# Fitting a helical minibinder to the cellobiose transporter subunit IIA

How does a binder cover exposed hydrophobic side chains when amides and carboxylates lie among them? Burying the greasy groups is favorable, but polar groups stripped of water need new partners. This is the problem posed by two helices and their connecting loop in the target, PTS system cellobiose-specific transporter subunit IIA.

Target sequence: MNEKIFEISFGIIGHAGDAKSTAHEALAEAKEGNFEKARELLKEASETLNKAHRFQTELIQAEASGEKTEMGVVLVHSQDHLMTTMNFLQLAKEFVDMYEFIFKKIG

Starting minibinder: SSAIEKFVKIAEKFDAEGIAFIILIVTAYAYGKDEDEYKFLKKAAKKRFDKEDVDIIFSLMKEMSASELFELFQELKKLVAEKQ

Predicted structure:
């Protein structure tokens, strides 16, 4: 089993997890009416998730250059983390907009 | 969707490692969804798979919404599990 594929896979899981945690913090700020801070945190979450995407690109380039690696269950699982975190981040952005809209309408 | 079914039909020809690589390509495309990413991924896929198969699956993938790409990802996971 290729140790590099595990390293890349866990890197993706770690960055996706960090991005998700930061997006949750953004939602907590938005609930308090702190929309500027919430959007700063969403930007940070997006930058962190982009680090996971860079690992994807690195692995794809290695496969394309003929470097033989084993595509294993851990890599496929890391893609679950990336896909679900990407979707959550998109929803979090919409929720921040909605909290701001509601606060302006009723506040 | 019809595009997802056609994609999976072609992917059924690949071994488990090939399908895992296709999963990586699909998820990378879903993240970026821009022309530069599409071209990069297509070039990478053509080094590993039959060029005609790649042309078809990339044409299908480009037509897919974010929701369809997520559904495709789920179907490809089922397929790789069947091959192991």
């Amino acid at each position: 089993m290729n140790e590099k594929i595990f390293e890349i896979s866990f890197g993706i899981i770690g960055h996706a997890g960090d991005a998700k945690s930061t997006a949750h913090e953004a939602l907590a700020e938005a609930k308090e009416g702190n929309f500027e801070k919430a959007r700063e945190l969403l930007k940070e979450a997006s930058e962190t998730l982009n680090k996971a995407h860079r690992f994807q690109t690195e692995l794809i380039q290695a496969e394309a250059s003929g470097e033989k690696t084993e595509m294993g269950v851990v890599l496929v699982h890391s893609q679950d983390h990336l896909m679900t975190t990407m979707n959550f981040l998109q929803l979090a952005k919409e929720f921040v907009d909605m909290y701001e809209f509601i606060f302006k309408k009723i506040g | 969707s019809s595009a997802i079914e056609k994609f999976v039909k072609i992917a059924e020809k690949f071994d488990a490692e090939g399908i895992a690589f296709i999963i990586l390509i699909v998820t990378a495309y879903a993240y970026g969804k821009d022309e530069d990413e599409y071209k990069f991924l297509k070039k990478a896929a053509k080094k590993r798979f039959d060029k005609e198969d790649v042309d078809i699956i990339f044409s299908l993938m480009k037509e897919m919404s974010a929701s369809e790409l997520f559904e495709l990802f789920q179907e490809l996971k089922k397929l790789v599990a069947e091959k192991q």

All structures and outcomes here are model predictions, and none comes from an experiment. Each step mutates the reference, the best design so far, and is compared with it. Mutations always refer to the binder.

## Helix 2 and its flanking helices

What does T27Y/Y31F/K47Y do? It is predicted to be very harmful, and the variant cannot be placed reliably on the target. In the reference, binder Thr27 and Tyr31 on helix 2 make hydrogen bonds, the first to target Gln56 and Gln79, the second to target Asn50. Lys47, on binder helix 3, rests against target Ala64. Crowding at 27 and the missing hydroxyl at 31 are plausible causes, but this step cannot separate them.

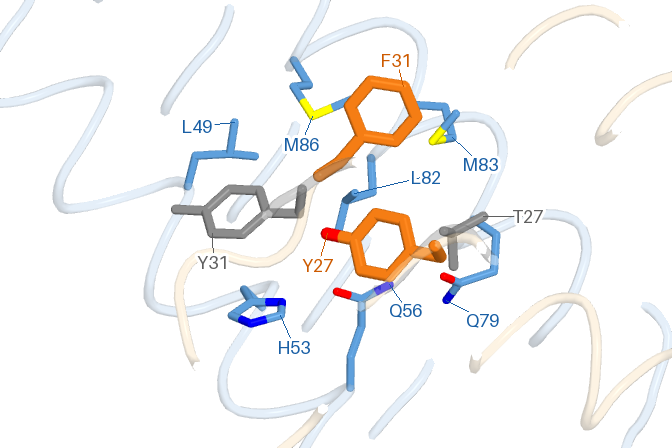
T27Y/Y31F laid onto the earlier pose near target Gln56, Gln79 and Met83, with old side chains gray, new ones orange and target residues blue. Here and below, any dashes link polar atoms that lie close in one sampled model; only those that persist from model to model count as bonds in the text.

How does A28W/K77Y, on helices 2 and 5, fare? It comes out far behind in the prediction, with no dependable pose. Binder Ala28 only grazes target His53, Gln56 and Ile60, yet that need not mean there is room for an indole. Tyrosine also lacks the charge behind binder Lys77's salt bridge to target Asp80.

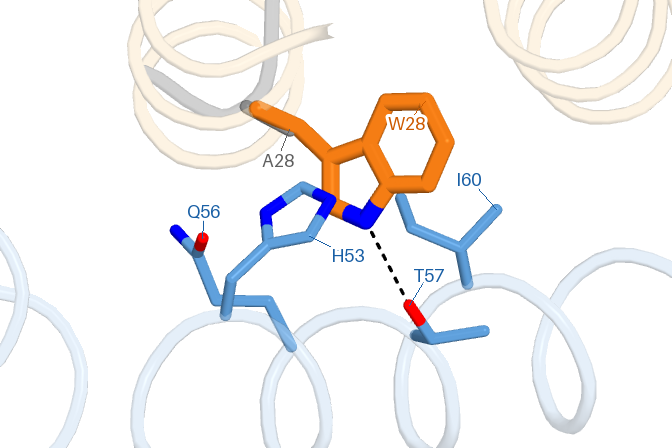
A28W beside target His53, Gln56, Thr57 and Ile60.

What follows from F21I/A28I/E37K, on helices 2 and 3? The set is predicted to be strongly harmful and leaves the binding mode uncertain. It removes binder Phe21's ring from target Ile60 and Glu63, enlarges position 28, and reverses a charge near target His53 and Thr57. Any of these could contribute.

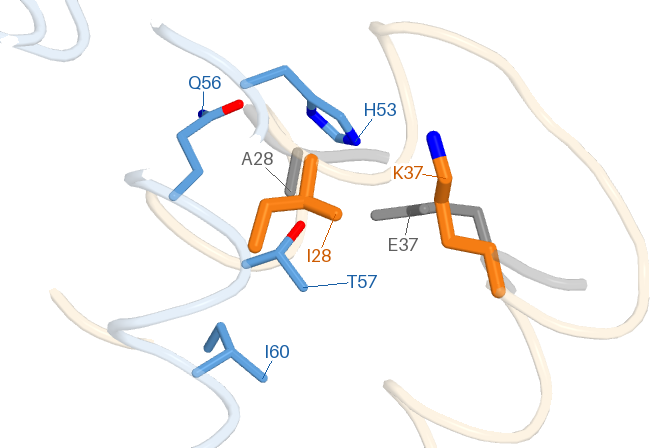
A28I/E37K near target His53, Gln56, Thr57 and Ile60.

What if helix 3 takes F40V/A44K? The variant falls far behind in the prediction and has no trustworthy placement. Binder Phe40 covers target Thr57, Ile60 and Gln61, while binder Ala44 lies just within reach of target Ile60 and Ala64. Valine may cover too little, or lysine may need too much room.

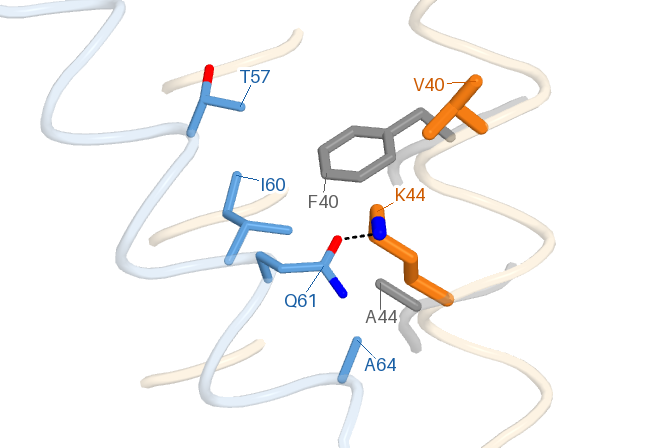
F40V/A44K facing target Thr57, Ile60, Gln61 and Ala64.

How does A20L/F40M/F73L, spread over helices 2, 3 and 5, compare? It is predicted to be very harmful, again without a reliable complex. The mutations alter separate patches: binder Ala20 against target Met71, binder Phe40 around target Ile60, and binder Phe73 over target Gln79, Asp80 and Met83. Which change matters is unresolved.

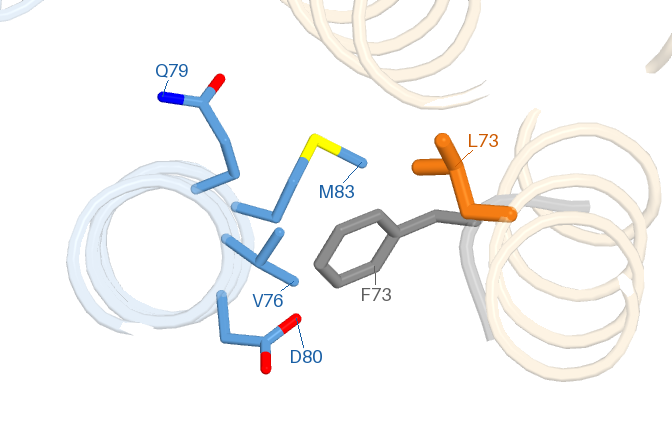
F73L near target Val76, Gln79, Asp80 and Met83.

What about L24F/A28E/F73I? This comes out far behind in the prediction, its pose uncertain. Binder Leu24 nestles among target Gln56, Leu59 and Ile60, where a rigid ring may not fit. Glutamate at 28 could bury a charge, and isoleucine at 73 reshapes the surface offered to target Met83.

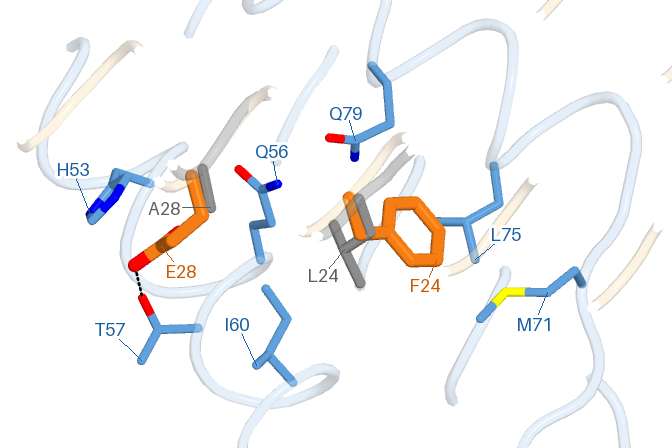
L24F/A28E amid target Gln56, Ile60, Met71 and Leu75.

Where does A28L/K47V land? Far behind in the prediction, with no convincing pose to inspect. Leucine may crowd position 28, while valine shortens the side chain that meets target Ala64 and is generally less comfortable in a helix. The starting design is still the reference.

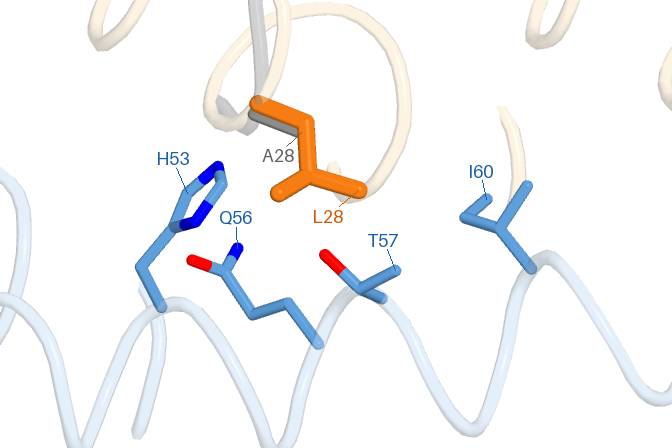
A28L opposite target His53, Gln56, Thr57 and Ile60.

## The target loop and the polar center

What is the effect of E17S/A81M, on helices 2 and 5? The pair is predicted to be helpful and becomes the reference. Binder Glu17 sits near target Glu70, a like charge, whereas serine is neutral and hydrogen-bonds to the backbone of target Met71. Binder Met81 adds only a glancing contact with target Val73. Relief of repulsion is a likely explanation, although neither mutation is tested alone.

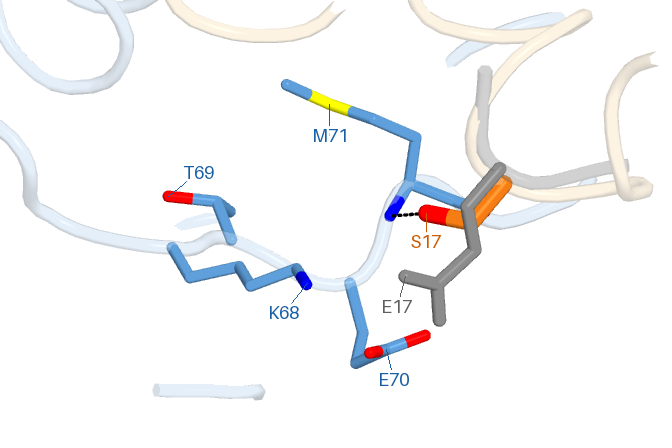
E17S beside target Lys68, Thr69, Glu70 and Met71.

What happens with T27S/F73H? It comes out ahead in the prediction, and both mutations are kept. Binder Ser27 retains threonine's hydrogen bonds to target Gln56 and Gln79. Binder His73 covers the same residues as phenylalanine and adds a hydrogen bond to target Asp80, so a polar ring may better suit this partly charged patch. Elsewhere, binder Leu24 reaches target Gln79 and binder Phe70 reaches target Thr84, while binder Lys77 leaves target Val76.

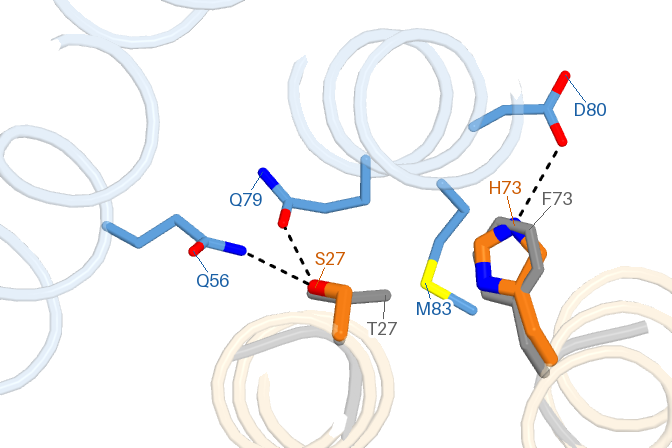
T27S/F73H with target Gln56, Gln79, Asp80 and Met83.

How does this reference respond to A28L/E37A? The pair is predicted to be very harmful. Binder Leu28 meets target Gln56, as alanine now does, and binder Ala37 loses a faint contact with target His53. Meanwhile binder Leu24 leaves target Met71 and Gln79, and binder Tyr31 leaves target Leu49. Bulk at 28 may be levering helix 2 out of place.

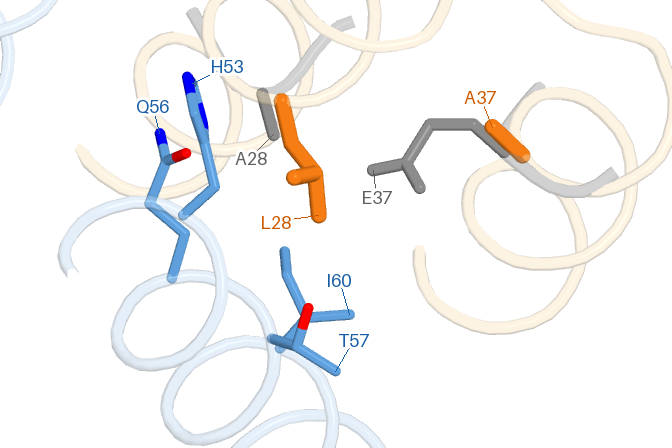
A28L/E37A near target His53, Gln56, Thr57 and Ile60.

What does S17F/A28T bring? It comes out far behind in the prediction. Binder Thr28 gains a hydrogen bond to target Gln56 and contact with Ile60. However, binder Phe17 trades serine's backbone hydrogen bond for packing against target Glu70 and Met71, and binder Leu24 again loses target Met71 and Gln79. Local gains apparently do not repay these losses.

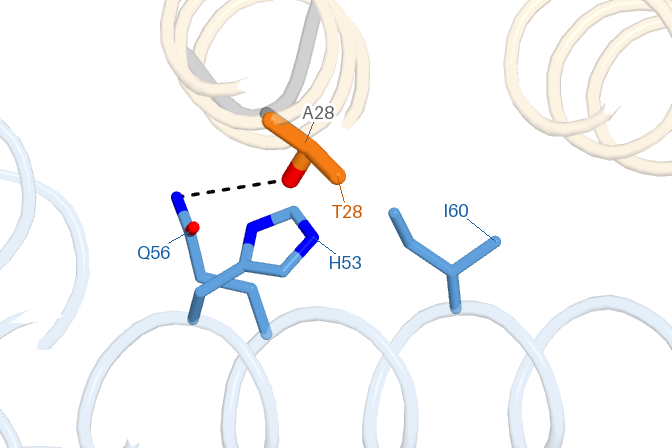
A28T beside target His53, Gln56 and Ile60.

And S17L/L41M? This pair is predicted to be harmful. Binder Leu17 lies against target Glu70 and Met71, but its side chain cannot hydrogen-bond. On binder helix 3, Met41 keeps leucine's contact with target Ile60, while neighboring Phe40 loses target Thr57. Together with the previous step, this suggests the loop prefers a polar partner to added grease.

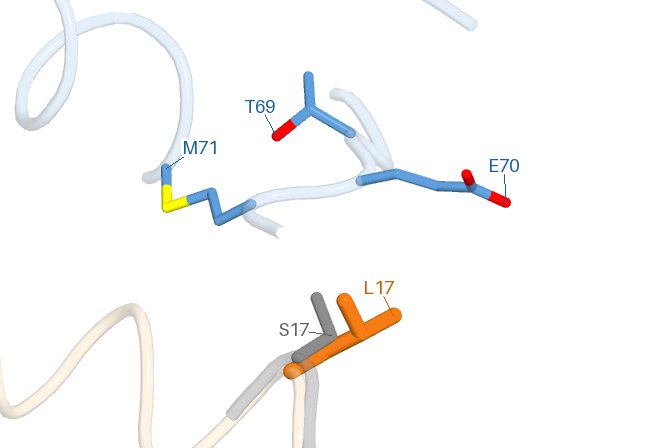
S17L next to target Thr69, Glu70 and Met71.

## The patches around target Ile60 and Met83

What comes of F21L/F40T/Q84Y? The variant finishes far behind in the prediction. Binder positions 21 and 40 both lose target Ile60, and Thr40 merely brushes target Gln61. At the binder's tail, Tyr84 gains a hydrogen bond to the target Met71 backbone and lies over Gly72 and Val73. Uncovering hydrophobic surface probably outweighs that peripheral gain.

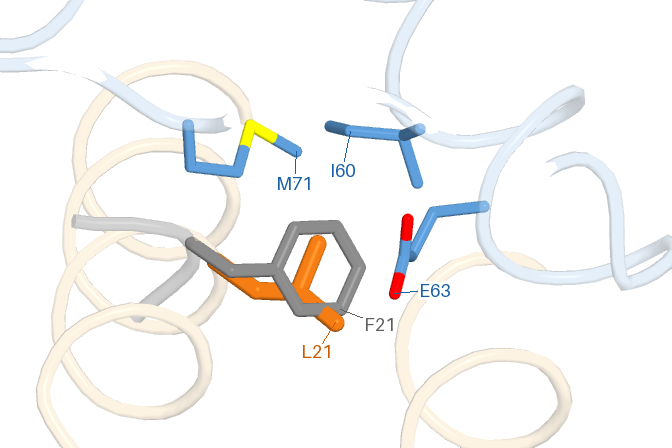
F21L facing target Ile60, Glu63 and Met71.

How does A30G/A66Q, on helices 2 and 5, perform? It is predicted to be strongly harmful. Glycine removes the methyl group that binder Ala30 sets against target Met83, and it tends to destabilize helices. Binder Gln66 adds only marginal contact with target Met86 and Gln90. Glycine is the likelier cause, though it is not isolated.

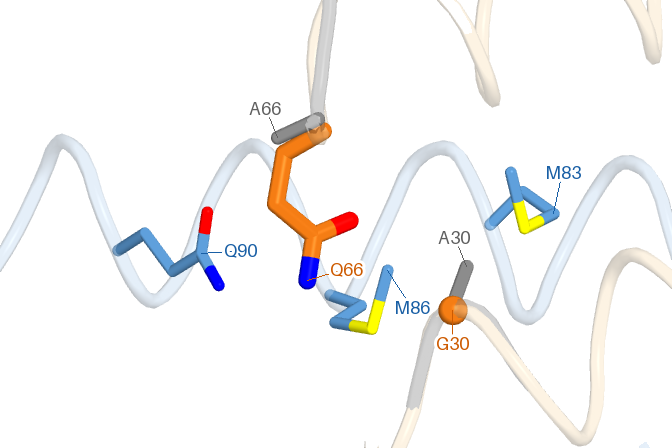
A30G/A66Q near target Met83, Met86 and Gln90.

What if helix 5 carries H73S/Q74E? The change is predicted to be harmless, about level with the reference, and is not kept. Binder Ser73 retains only target Met83, and binder Glu74 brings a like charge near target Asp80. Binder Lys77 regains target Val76 and keeps its salt bridge. The contacts do not explain the tie, which cautions against treating His73's hydrogen bond as essential.

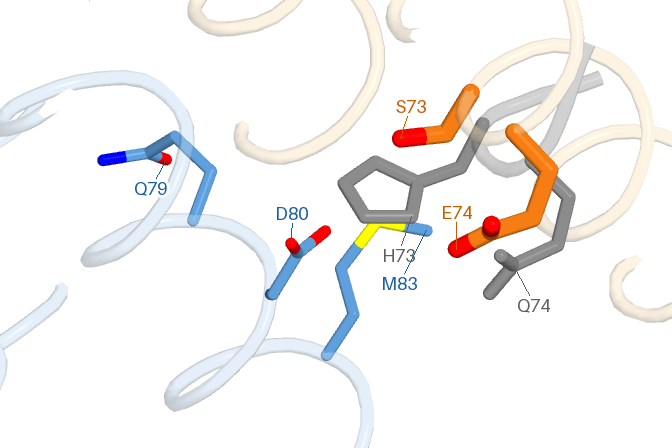
H73S/Q74E opposite target Gln79, Asp80 and Met83.

Where does F21I/L69V stand? It comes out far behind in the prediction. Binder Ile21 keeps target Glu63 and Met71 but loses Ile60, and Val69 on binder helix 5 gives up a light contact with target Met83. Binder Ser17 also loses its hydrogen bond, and binder Leu24 leaves target Met71 and Gln79, suggesting a shift of helix 2.

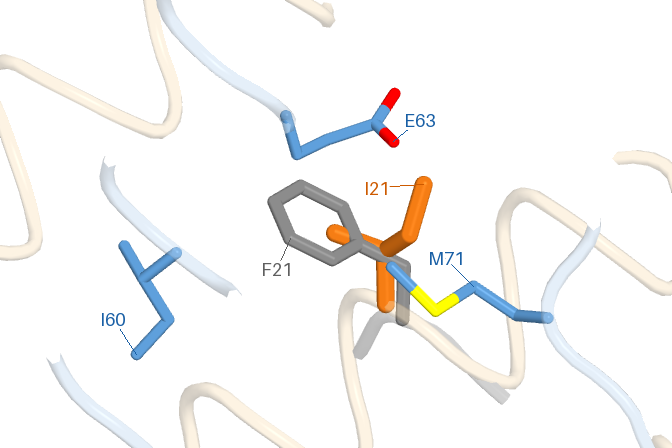
F21I with target Ile60, Glu63 and Met71.

What about F21V/K77R? This is predicted to be harmful. Binder Arg77 preserves the salt bridge to target Asp80, while the losses at binder positions 17, 21 and 24 repeat those of the previous step. The recurrence suggests that Phe21 helps seat helix 2 against the target loop.

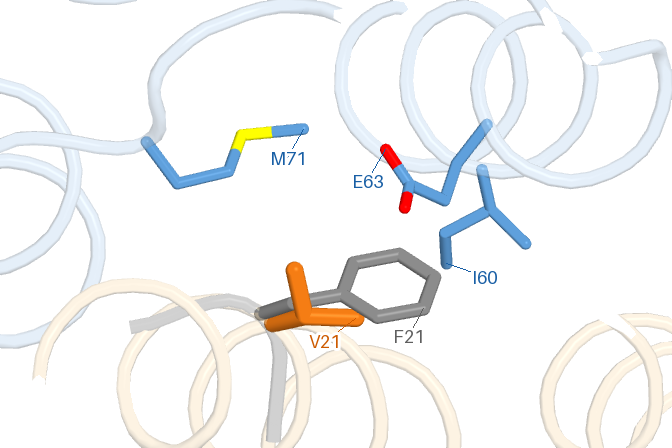
F21V beside target Ile60, Glu63 and Met71.

What results from F40L/L41Y/E52K? It comes out ahead in the prediction and becomes the reference. Binder Leu40 keeps target Ile60 and Gln61 while releasing Thr57, and binder Tyr41 still covers target Ile60. Position 52, on binder helix 4, has no lasting target contact before or after. Binder Leu24 gains target Leu75, binder Ala44 gains target Glu63, and binder Glu37 hydrogen-bonds to target His53. The benefit may lie in this collective repacking. Binder Phe21 leaves target Ile60 here, so losing that contact need not be harmful in itself.

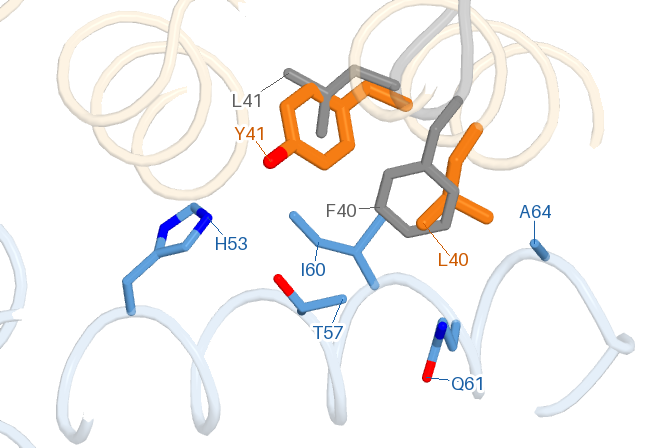
F40L/L41Y near target Thr57, Ile60, Gln61 and Ala64.

How does I4V/A30S/M81L compare? It comes out about even in the prediction, so the reference stands. Position 4 on binder helix 1 stays clear of the target, and binder Leu81 drops a faint contact with target Val73. Binder Ser30 still meets target Met83, suggesting that a small side chain suffices there.

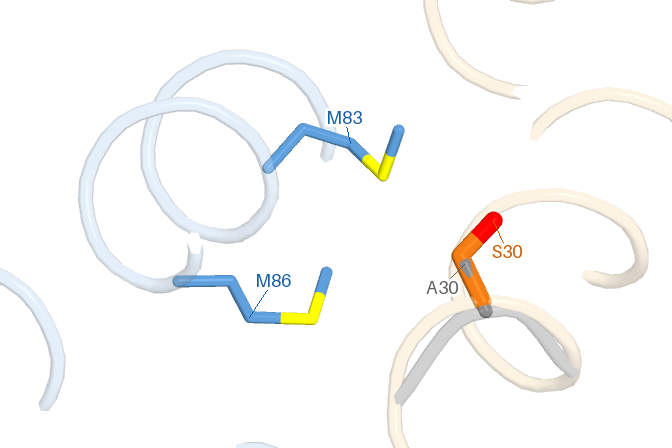
A30S beside target Met83 and Met86.

## The whole interface

The best design carries E17S/T27S/F40L/L41Y/E52K/F73H/A81M. It comes out far ahead of the start in the prediction, with a confidently modelled interface.

Final sequence: SSAIEKFVKIAEKFDASGIAFIILIVSAYAYGKDEDEYKLYKKAAKKRFDKKDVDIIFSLMKEMSASELFELHQELKKLVMEKQ

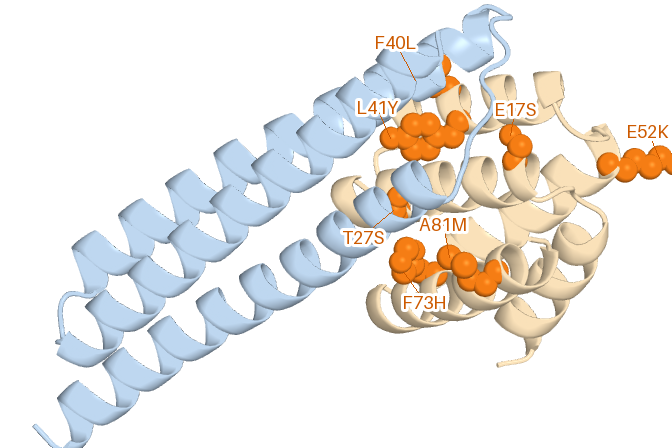
The final complex, with the target pale blue, the binder pale orange and side chains that differ from the start as orange spheres.

The predictions favor a closely seated helix 2. Binder Ala20, Phe21 and Leu24 gather around target Met71, with Leu24 also reaching target Leu59, Ile60 and Leu75. Hydroxyl groups answer the polar sites: binder Ser17 at the target loop backbone, Ser27 between target Gln56 and Gln79, and Tyr31 at target Asn50. Binder position 28 appears to need alanine, while 30 accepts alanine or serine.

On the flanks, they favor hydrophobic cover for target Ile60 from binder Leu40 and Tyr41, and positive charges at binder 48 and 77 opposite target Glu63 and Asp80. Binder position 73 accommodates histidine or serine beside target Met83.

The predictions argue against larger residues at binder 28, aliphatic replacements for Phe21, glycine at 30, valine or threonine at 40, and acidic or bulky hydrophobic side chains at 17. Since every mutation is tested with others, each of these preferences remains an inference.